# Minibinder mutations against an Ilumatobacter universal stress protein

The target was a universal stress protein family protein from Ilumatobacter.

Target sequence: MNTPTPSTEPTATSTDRATVVLVDPTSPDGETSLDALHDADRHVLIVVLTSGRACNALRNRAHDQGVSVTSAAWSYLEEVALRVSRSGRVVGTIVASGPDAAYELISVVAEHPCERIVLPASTARIDRMLPRRLTRQTPVVVETAAFASA

Starting binder: GLRIEIRARLIPIDDDGRKRTVPISSANIRRIDDNTLDVDVPIRDEDGRPARAIVTVKLPPPPSSIDRKTLLYVPIRQPDGSLPFLVVEQRAVQ

Predicted structure:
């Protein structure tokens, strides 16, 4: 077979600098960071933590499904990623297992070309100082999402 | 040392909203450079007929330790208006 594969349609290509989004599946407002995405956010990195109080819902999911917390985190992130990707976005997902949310997010933005971090409205449950710690330690714009309206 | 395995799958969504996972053969995954793949995926043309396309994927950094993986979800907009998702996994193995 020597026929070249025809290129019939342009598809997903290289992505823009990422918008990093922290989600907190334990808090009812923990996905408000997703609501703060702009149409211009074409490359999104969704981060979930598996340590501390932020992961209680993941522990419950893991228990109910008979899997590890890490597996539950990946399953949760796939559900979120498919919702975000439906608008045509390229979505990366990251399970962050370290105990320090700021360190984990600083590591993500150090490794990925990133232009901003969006934190959920429930960020104080994770780390009250998180926005300040990130702003002091990265040049990346840091936003905290508004609480969801009824 | 660590080797990085690349796996890919396509998530088509049925008319009733159910997800199906279709693995992509390794023969259809070609590494262009350290952070770029060309993935040959099935699509449908404007007439709804089977066709194929090359999707160029920019990879996130690979995992740095065993038991870690990175996943990337790429929407593949098709001429017929459907939107399957290409999922690319990098996994560190010994």
């Amino acid at each position: 077979m020597n026929t070249p594969t025809p290129s019939t349609e342009p598809t997903a290509t290289s992505t823009d600098r990422a918008t990093v989004v922290l989600v907190d599946p334990t808090s009812p407002d923990g996905e408000t960071s997703l609501d703060a995405l702009h149409d211009a956010d074409r490359h999104v990195l969704i981060v979930v933590l598996t340590s501390g109080r932020a992961c209680n819902a993941l522990r419950n999911r893991a228990h109910d499904q008979g899997v590890s917390v890490t597996s539950a985190a990946w399953s949760y992130l796939e559900e979120v990623a498919l919702r975000v990707s439906r608008s045509g976005r390229v979505v990366g997902t990251i399970v962050a297992s370290g105990p320090d949310a700021a360190y984990e997010l600083i590591s993500v933005v150090a490794e990925h070309p990133c232009e901003r971090i969006v934190l959920p409205a429930s960020t104080a449950r994770i780390d009250r100082m998180l926005p300040r710690r990130l702003t002091r330690q990265t040049p990346v714009v840091v936003e905290t999402a508004a609480f969801a309206s009824a | 040392g660590l080797r990085i395995e690349i796996r890919a799958r396509l998530i088509p969504i049925d008319d009733d909203g159910r997800k199906r996972t279709v693995p992509i053969s390794s023969a259809n995954i070609r590494r262009i450079d350290d952070n770029t793949l060309d993935v040959d995926v099935p699509i449908r043309d404007e007439d709804g007929r089977p066709a194929r396309a090359i999707v160029t994927v920019k990879l996130p950094p690979p995992p740095s330790s065993i038991d870690r993986k990175t996943l990337l979800y790429v929407p593949i907009r098709q001429p017929d208006g459907s939107l399957p998702f290409l999922v690319v996994e990098q996994r560190a193995v010994q």

All structures were modelled, and every effect on binding was judged from a predicted interface, not measured.

## Ile11→Val/Tyr73→Trp/Phe85→Trp

Ile11→Val/Tyr73→Trp/Phe85→Trp sharply decreased predicted affinity, and the mutant could not be placed reliably on the target. In the starting binder, which remained the template, all three strand residues met the target helix at Leu82. Two bulky indoles may have crowded this patch, but no mutation could be blamed individually.

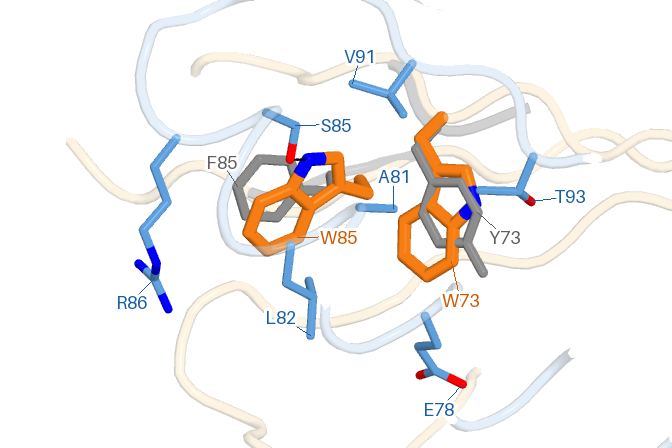
Tyr73→Trp and Phe85→Trp by target Glu78, Leu82 and Arg86, with old side chains gray, new ones orange and target residues blue. Dashes in these pictures mark polar contacts in a single prediction; the text counts only contacts that most of the models share.

## Pro61→Ile

Pro61→Ile was predicted to diminish binding. This loop proline lay against target His112, whereas isoleucine met Glu111 instead. Proline's rigid ring may have held the loop in a better shape.

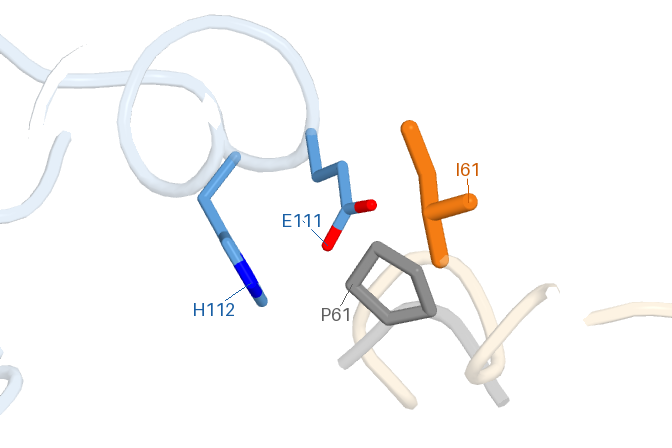
Pro61→Ile with target Glu111 and His112.

## Leu71→Arg

With Leu71→Arg, predicted affinity increased, and the mutant became the template. Position 71 lies on the binder's fifth strand, which pairs with a target strand. Arginine kept leucine's contact with target Trp74 and its backbone hydrogen bond to Thr93, and added a salt bridge to Glu78. Its long, positively tipped chain apparently suited an aromatic ring beside an acid.

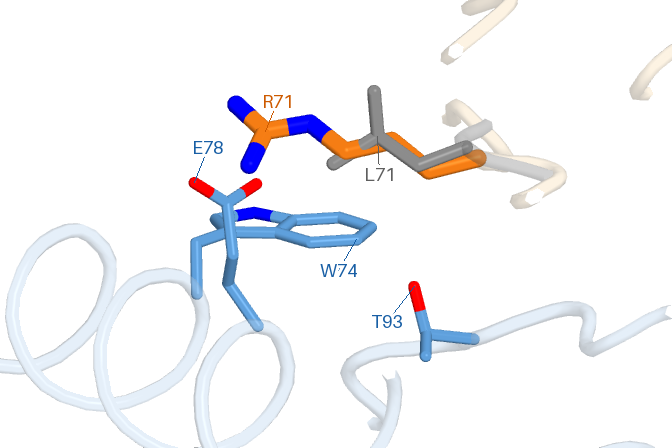
Leu71→Arg with target Trp74, Glu78 and Thr93.

## Thr70→Ile

Thr70→Ile was predicted to boost binding and was carried forward. Threonine, on the same strand, only grazed target Trp74 and Thr93, while isoleucine settled against Ile94. The binder shifted, losing the Arg71 salt bridge and contacts with target Val91 and Ala12, but the hydrophobic pairing seemingly outweighed these losses.

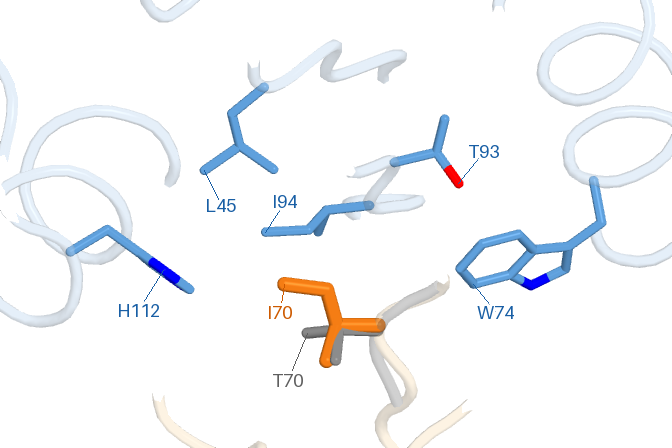
Thr70→Ile with target Trp74, Thr93 and Ile94.

## Ser64→Asp

Predicted affinity fell steeply with Ser64→Asp. The loop serine had hydrogen-bonded to target Glu111; aspartate made no lasting contact, and the binder moved. Replacing a hydrogen-bond donor with a negative charge probably set up repulsion with the glutamate.

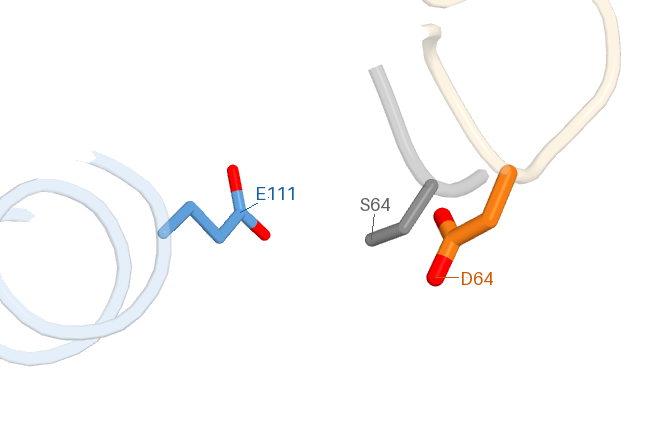
Ser64→Asp with target Glu111.

## Arg71→Trp

Arg71→Trp was predicted to diminish binding greatly. Both residues touched target Trp74 and kept the backbone bond to Thr93, so the contacts did not explain the drop. A rigid indole may fit poorly where flexible leucine and arginine were accommodated.

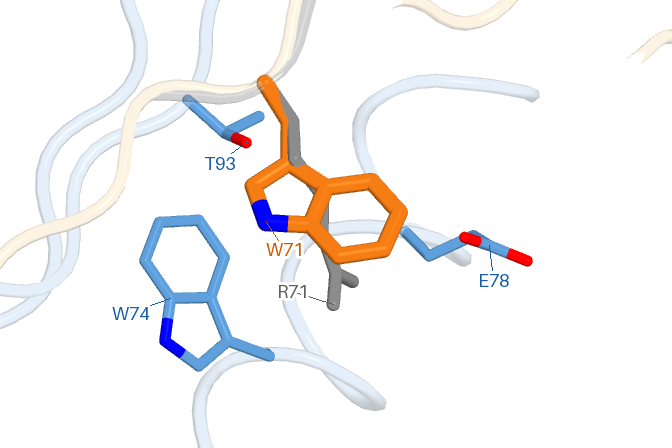
Arg71→Trp with target Trp74, Glu78 and Thr93.

## Asn28→Asp

Asn28→Asp left predicted affinity about the same and was not kept. Neither residue engaged the target from this loop.

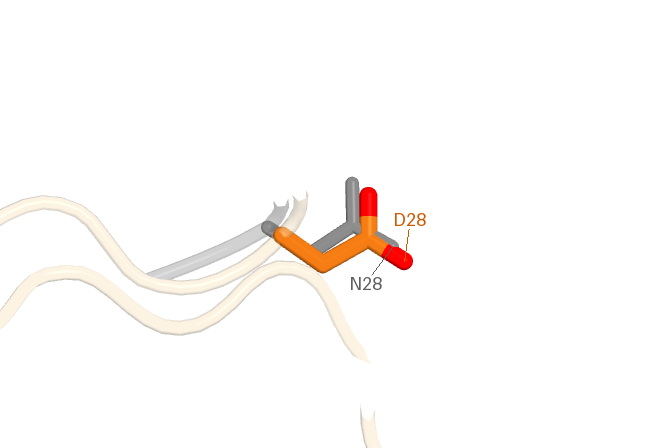
Asn28→Asp, with no target residue close enough to show.

## Ile43→Val

Ile43→Val made little difference to predicted binding and was not adopted. Shortening this third-strand residue removed only a glancing contact with target Asn2.

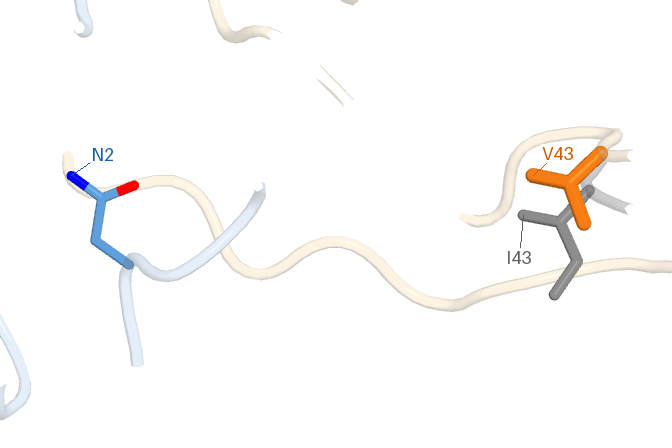
Ile43→Val with target Asn2.

## Pro60→Phe/Pro61→Leu/Lys69→Arg

Pro60→Phe/Pro61→Leu/Lys69→Arg decreased predicted affinity. Pro60 had just brushed target His112, whereas phenylalanine reached His43, Leu45 and Gly92. Leu61 exchanged proline's packing against His112 for a backbone hydrogen bond and touched Pro113, while Arg69 stayed on Trp74. The binder shifted and its Pro75 left target Val90. Removing both prolines may have cost more in loop rigidity than the new contacts repaid.

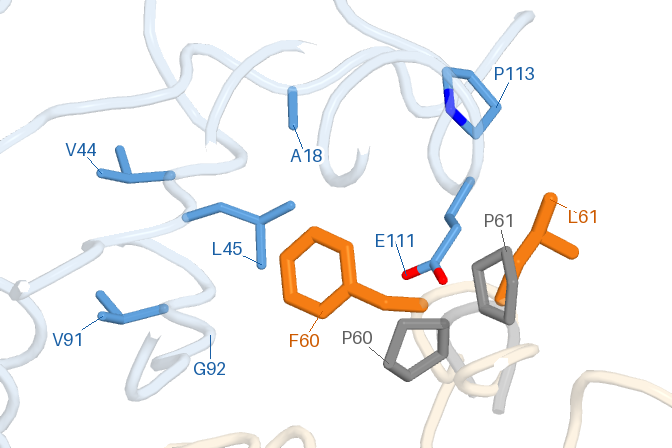
Pro60→Phe and Pro61→Leu with target Leu45, Gly92 and Pro113.

## Arg20→Glu/Arg77→Phe/Pro84→Leu

Arg20→Glu/Arg77→Phe/Pro84→Leu increased predicted affinity, giving a new template. None of the original residues had engaged the target steadily. Of the replacements, only Phe77 did, resting on target Gly88, whose lack of a side chain leaves backbone open to a flat ring. As the binder repositioned, its Arg18 gained a salt bridge to target Glu78 and its Pro75 lost Val90. The gain could not be assigned to any one mutation.

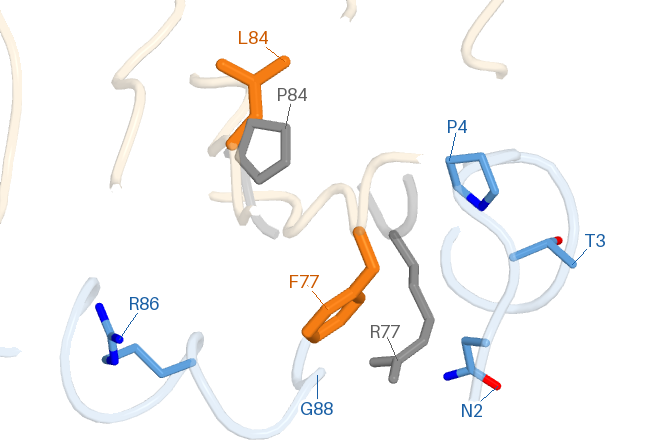
Arg77→Phe and Pro84→Leu with target Pro4, Arg86 and Gly88.

## Gly1→Ser/Asp15→Pro/Lys58→Asp

Predicted binding was essentially unchanged by Gly1→Ser/Asp15→Pro/Lys58→Asp, so the template stood. Loop positions 1 and 15 had no stable target contact before or after. On the fourth strand, Asp58 gave up lysine's contact with target Ser14, while binder Pro75 regained Val90.

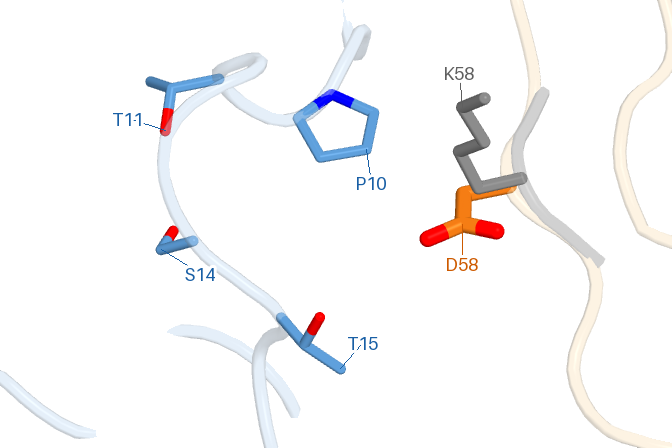
Lys58→Asp with target Thr11, Ser14 and Thr15.

## Tyr73→His

Tyr73→His was predicted to diminish binding. From the pairing strand, tyrosine hydrogen-bonded to target Glu78 and lay against Glu78, Ala81, Leu82 and Thr93. Histidine kept only Ala81, Leu82 and the backbone bond to Val91, presumably being too short to span the site. The return of binder Arg71's salt bridge and Pro75's Val90 contact did not compensate.

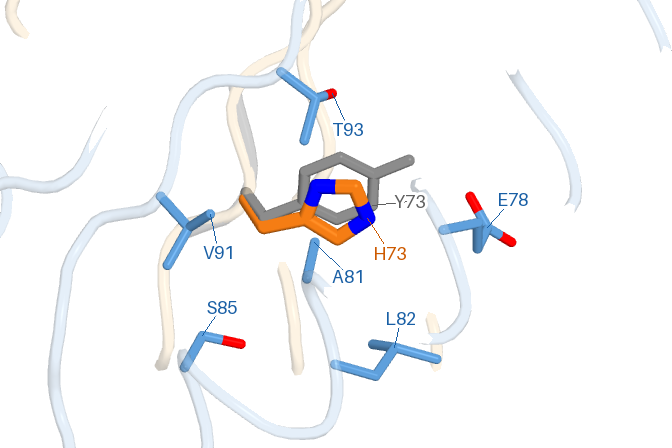
Tyr73→His with target Glu78, Ala81, Leu82 and Thr93.

## Ile43→Val

On this template, Ile43→Val had no clear effect on predicted affinity and was set aside. Neither side chain held a target contact, although binder Pro75 picked up target Val90.

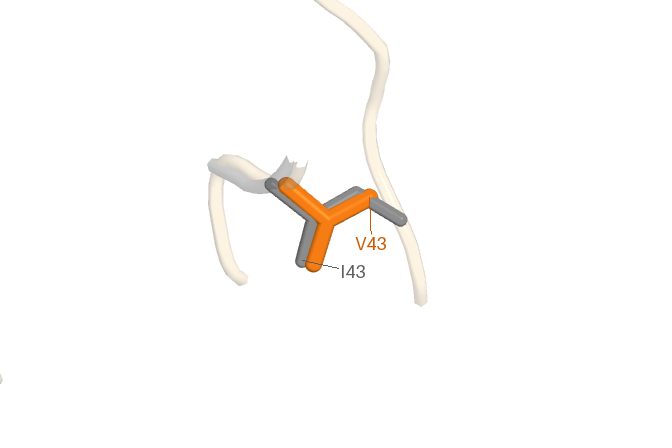
Ile43→Val, with no target residue near enough to draw.

## Lys69→Phe/Leu72→Val/Pro79→Ile

Predicted affinity decreased with Lys69→Phe/Leu72→Val/Pro79→Ile. Phe69 remained against target Trp74, but the shorter Val72 only skimmed Val90, which leucine had packed against, and Ile79 lost proline's faint contact with Pro4. Binder Pro60 displaced Pro61 at target His112, and Ser64 lost its bond to Glu111. Looser strand packing and the disturbed loop were both plausible causes.

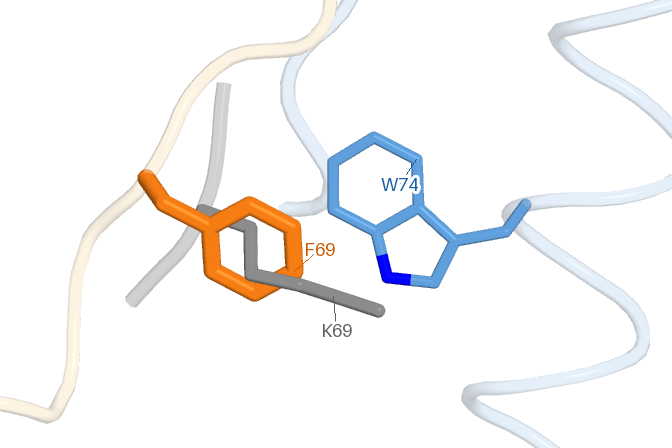
Lys69→Phe with target Trp74.

## Lys58→Asp

Alone, Lys58→Asp was predicted to be about neutral and was not retained. The contact with target Ser14 again disappeared as binder Pro75 met Val90, suggesting that the lysine contributed little.

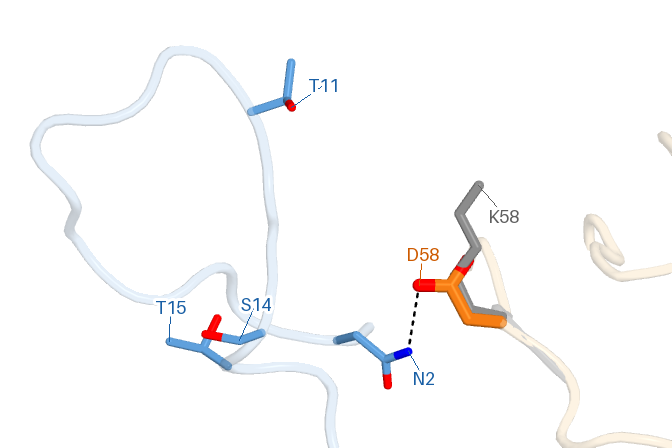
Lys58→Asp with target Thr11, Ser14 and Thr15.

## Ile70→Asn/Leu72→Tyr/Phe77→Tyr

Ile70→Asn/Leu72→Tyr/Phe77→Tyr caused a large decrease in predicted affinity. Polar Asn70 lost target Ile94. Tyr72 extended beyond Val90 to residues including Leu45 and hydrogen-bonded to His43, while Tyr77 stayed on Gly88 and bonded to the backbone there and at Arg86. However, binder Pro60 again replaced Pro61 at target His112, and the Ser64 bond to Glu111 broke. The losses probably outweighed the additions, though no mutation was tested alone.

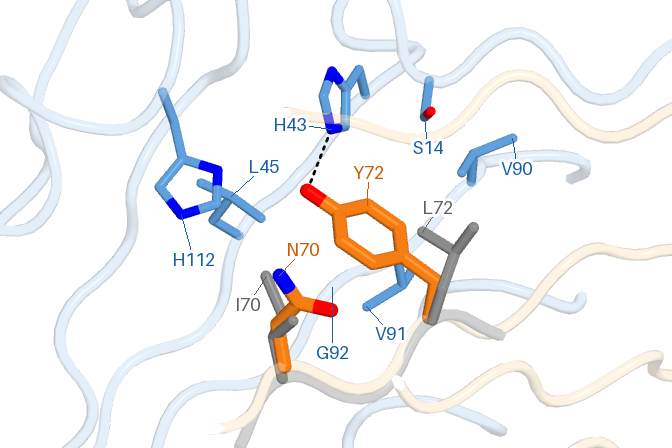
Leu72→Tyr and Ile70→Asn with target His43, Leu45, Val90 and His112.

## Lys58→Asn/Pro61→Ser/Phe85→Thr

Lys58→Asn/Pro61→Ser/Phe85→Thr was predicted to diminish binding. Asn58 left target Ser14 and Ser61 left His112, each making only a marginal contact instead. On the sixth strand, Thr85 kept Leu82 but lacked phenylalanine's reach to Ser85 and Arg86. Binder Arg18 lost its salt bridge, while Arg68 gained one to target Glu111. Since Lys58 had appeared dispensable, the other two mutations were likelier causes.

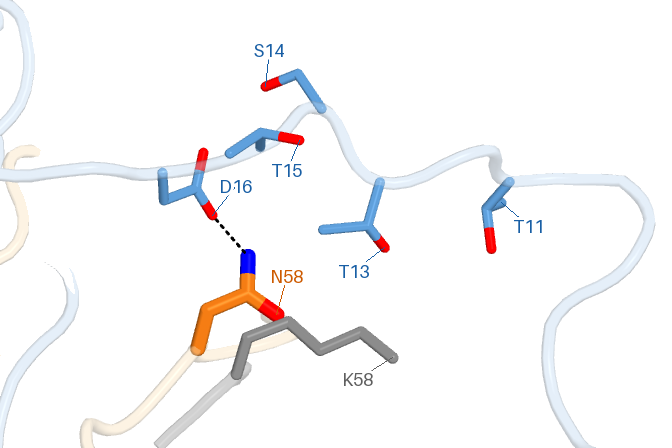
Lys58→Asn with target Thr13, Ser14 and Thr15.

## Resulting design

The best design carried Arg20→Glu/Thr70→Ile/Leu71→Arg/Arg77→Phe/Pro84→Leu. Its interface was modelled with confidence, and its predicted affinity was far above that of the starting binder.

Final binder: GLRIEIRARLIPIDDDGRKETVPISSANIRRIDDNTLDVDVPIRDEDGRPARAIVTVKLPPPPSSIDRKIRLYVPIFQPDGSLLFLVVEQRAVQ

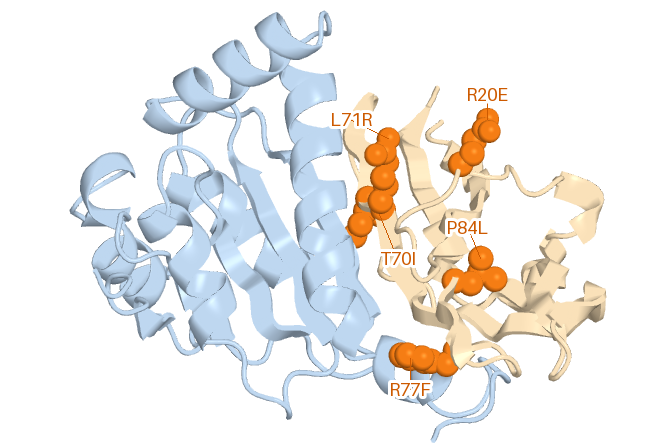
The final complex, with the target pale blue, the binder pale orange and side chains that differ from the start as orange spheres.

## What the target wants

The predictions favored a binder strand paired with target Val91 and Thr93 through the backbones of positions 73 and 71. Along it, they preferred hydrophobic Ile70 against target Ile94, long, flexible Arg71 beside Trp74, and Tyr73 reaching Glu78. The best design also placed Leu72 on target Val90, Phe77 on Gly88, and Ile11 and Phe85 on Leu82, although these were varied only in combinations. Its Arg9 and Arg18 countered target Glu78, and its Arg68 paired with Glu104.

In the binder loop, the models favored proline at 61 against target His112 and a small hydrogen-bond donor at 64 facing Glu111. They disfavored aspartate at 64, tryptophan at 71, histidine at 73 and isoleucine at 61, while positions 28, 43 and 58 tolerated the single mutations tried. Extra contacts did not raise predicted affinity in mutants that also disturbed this loop.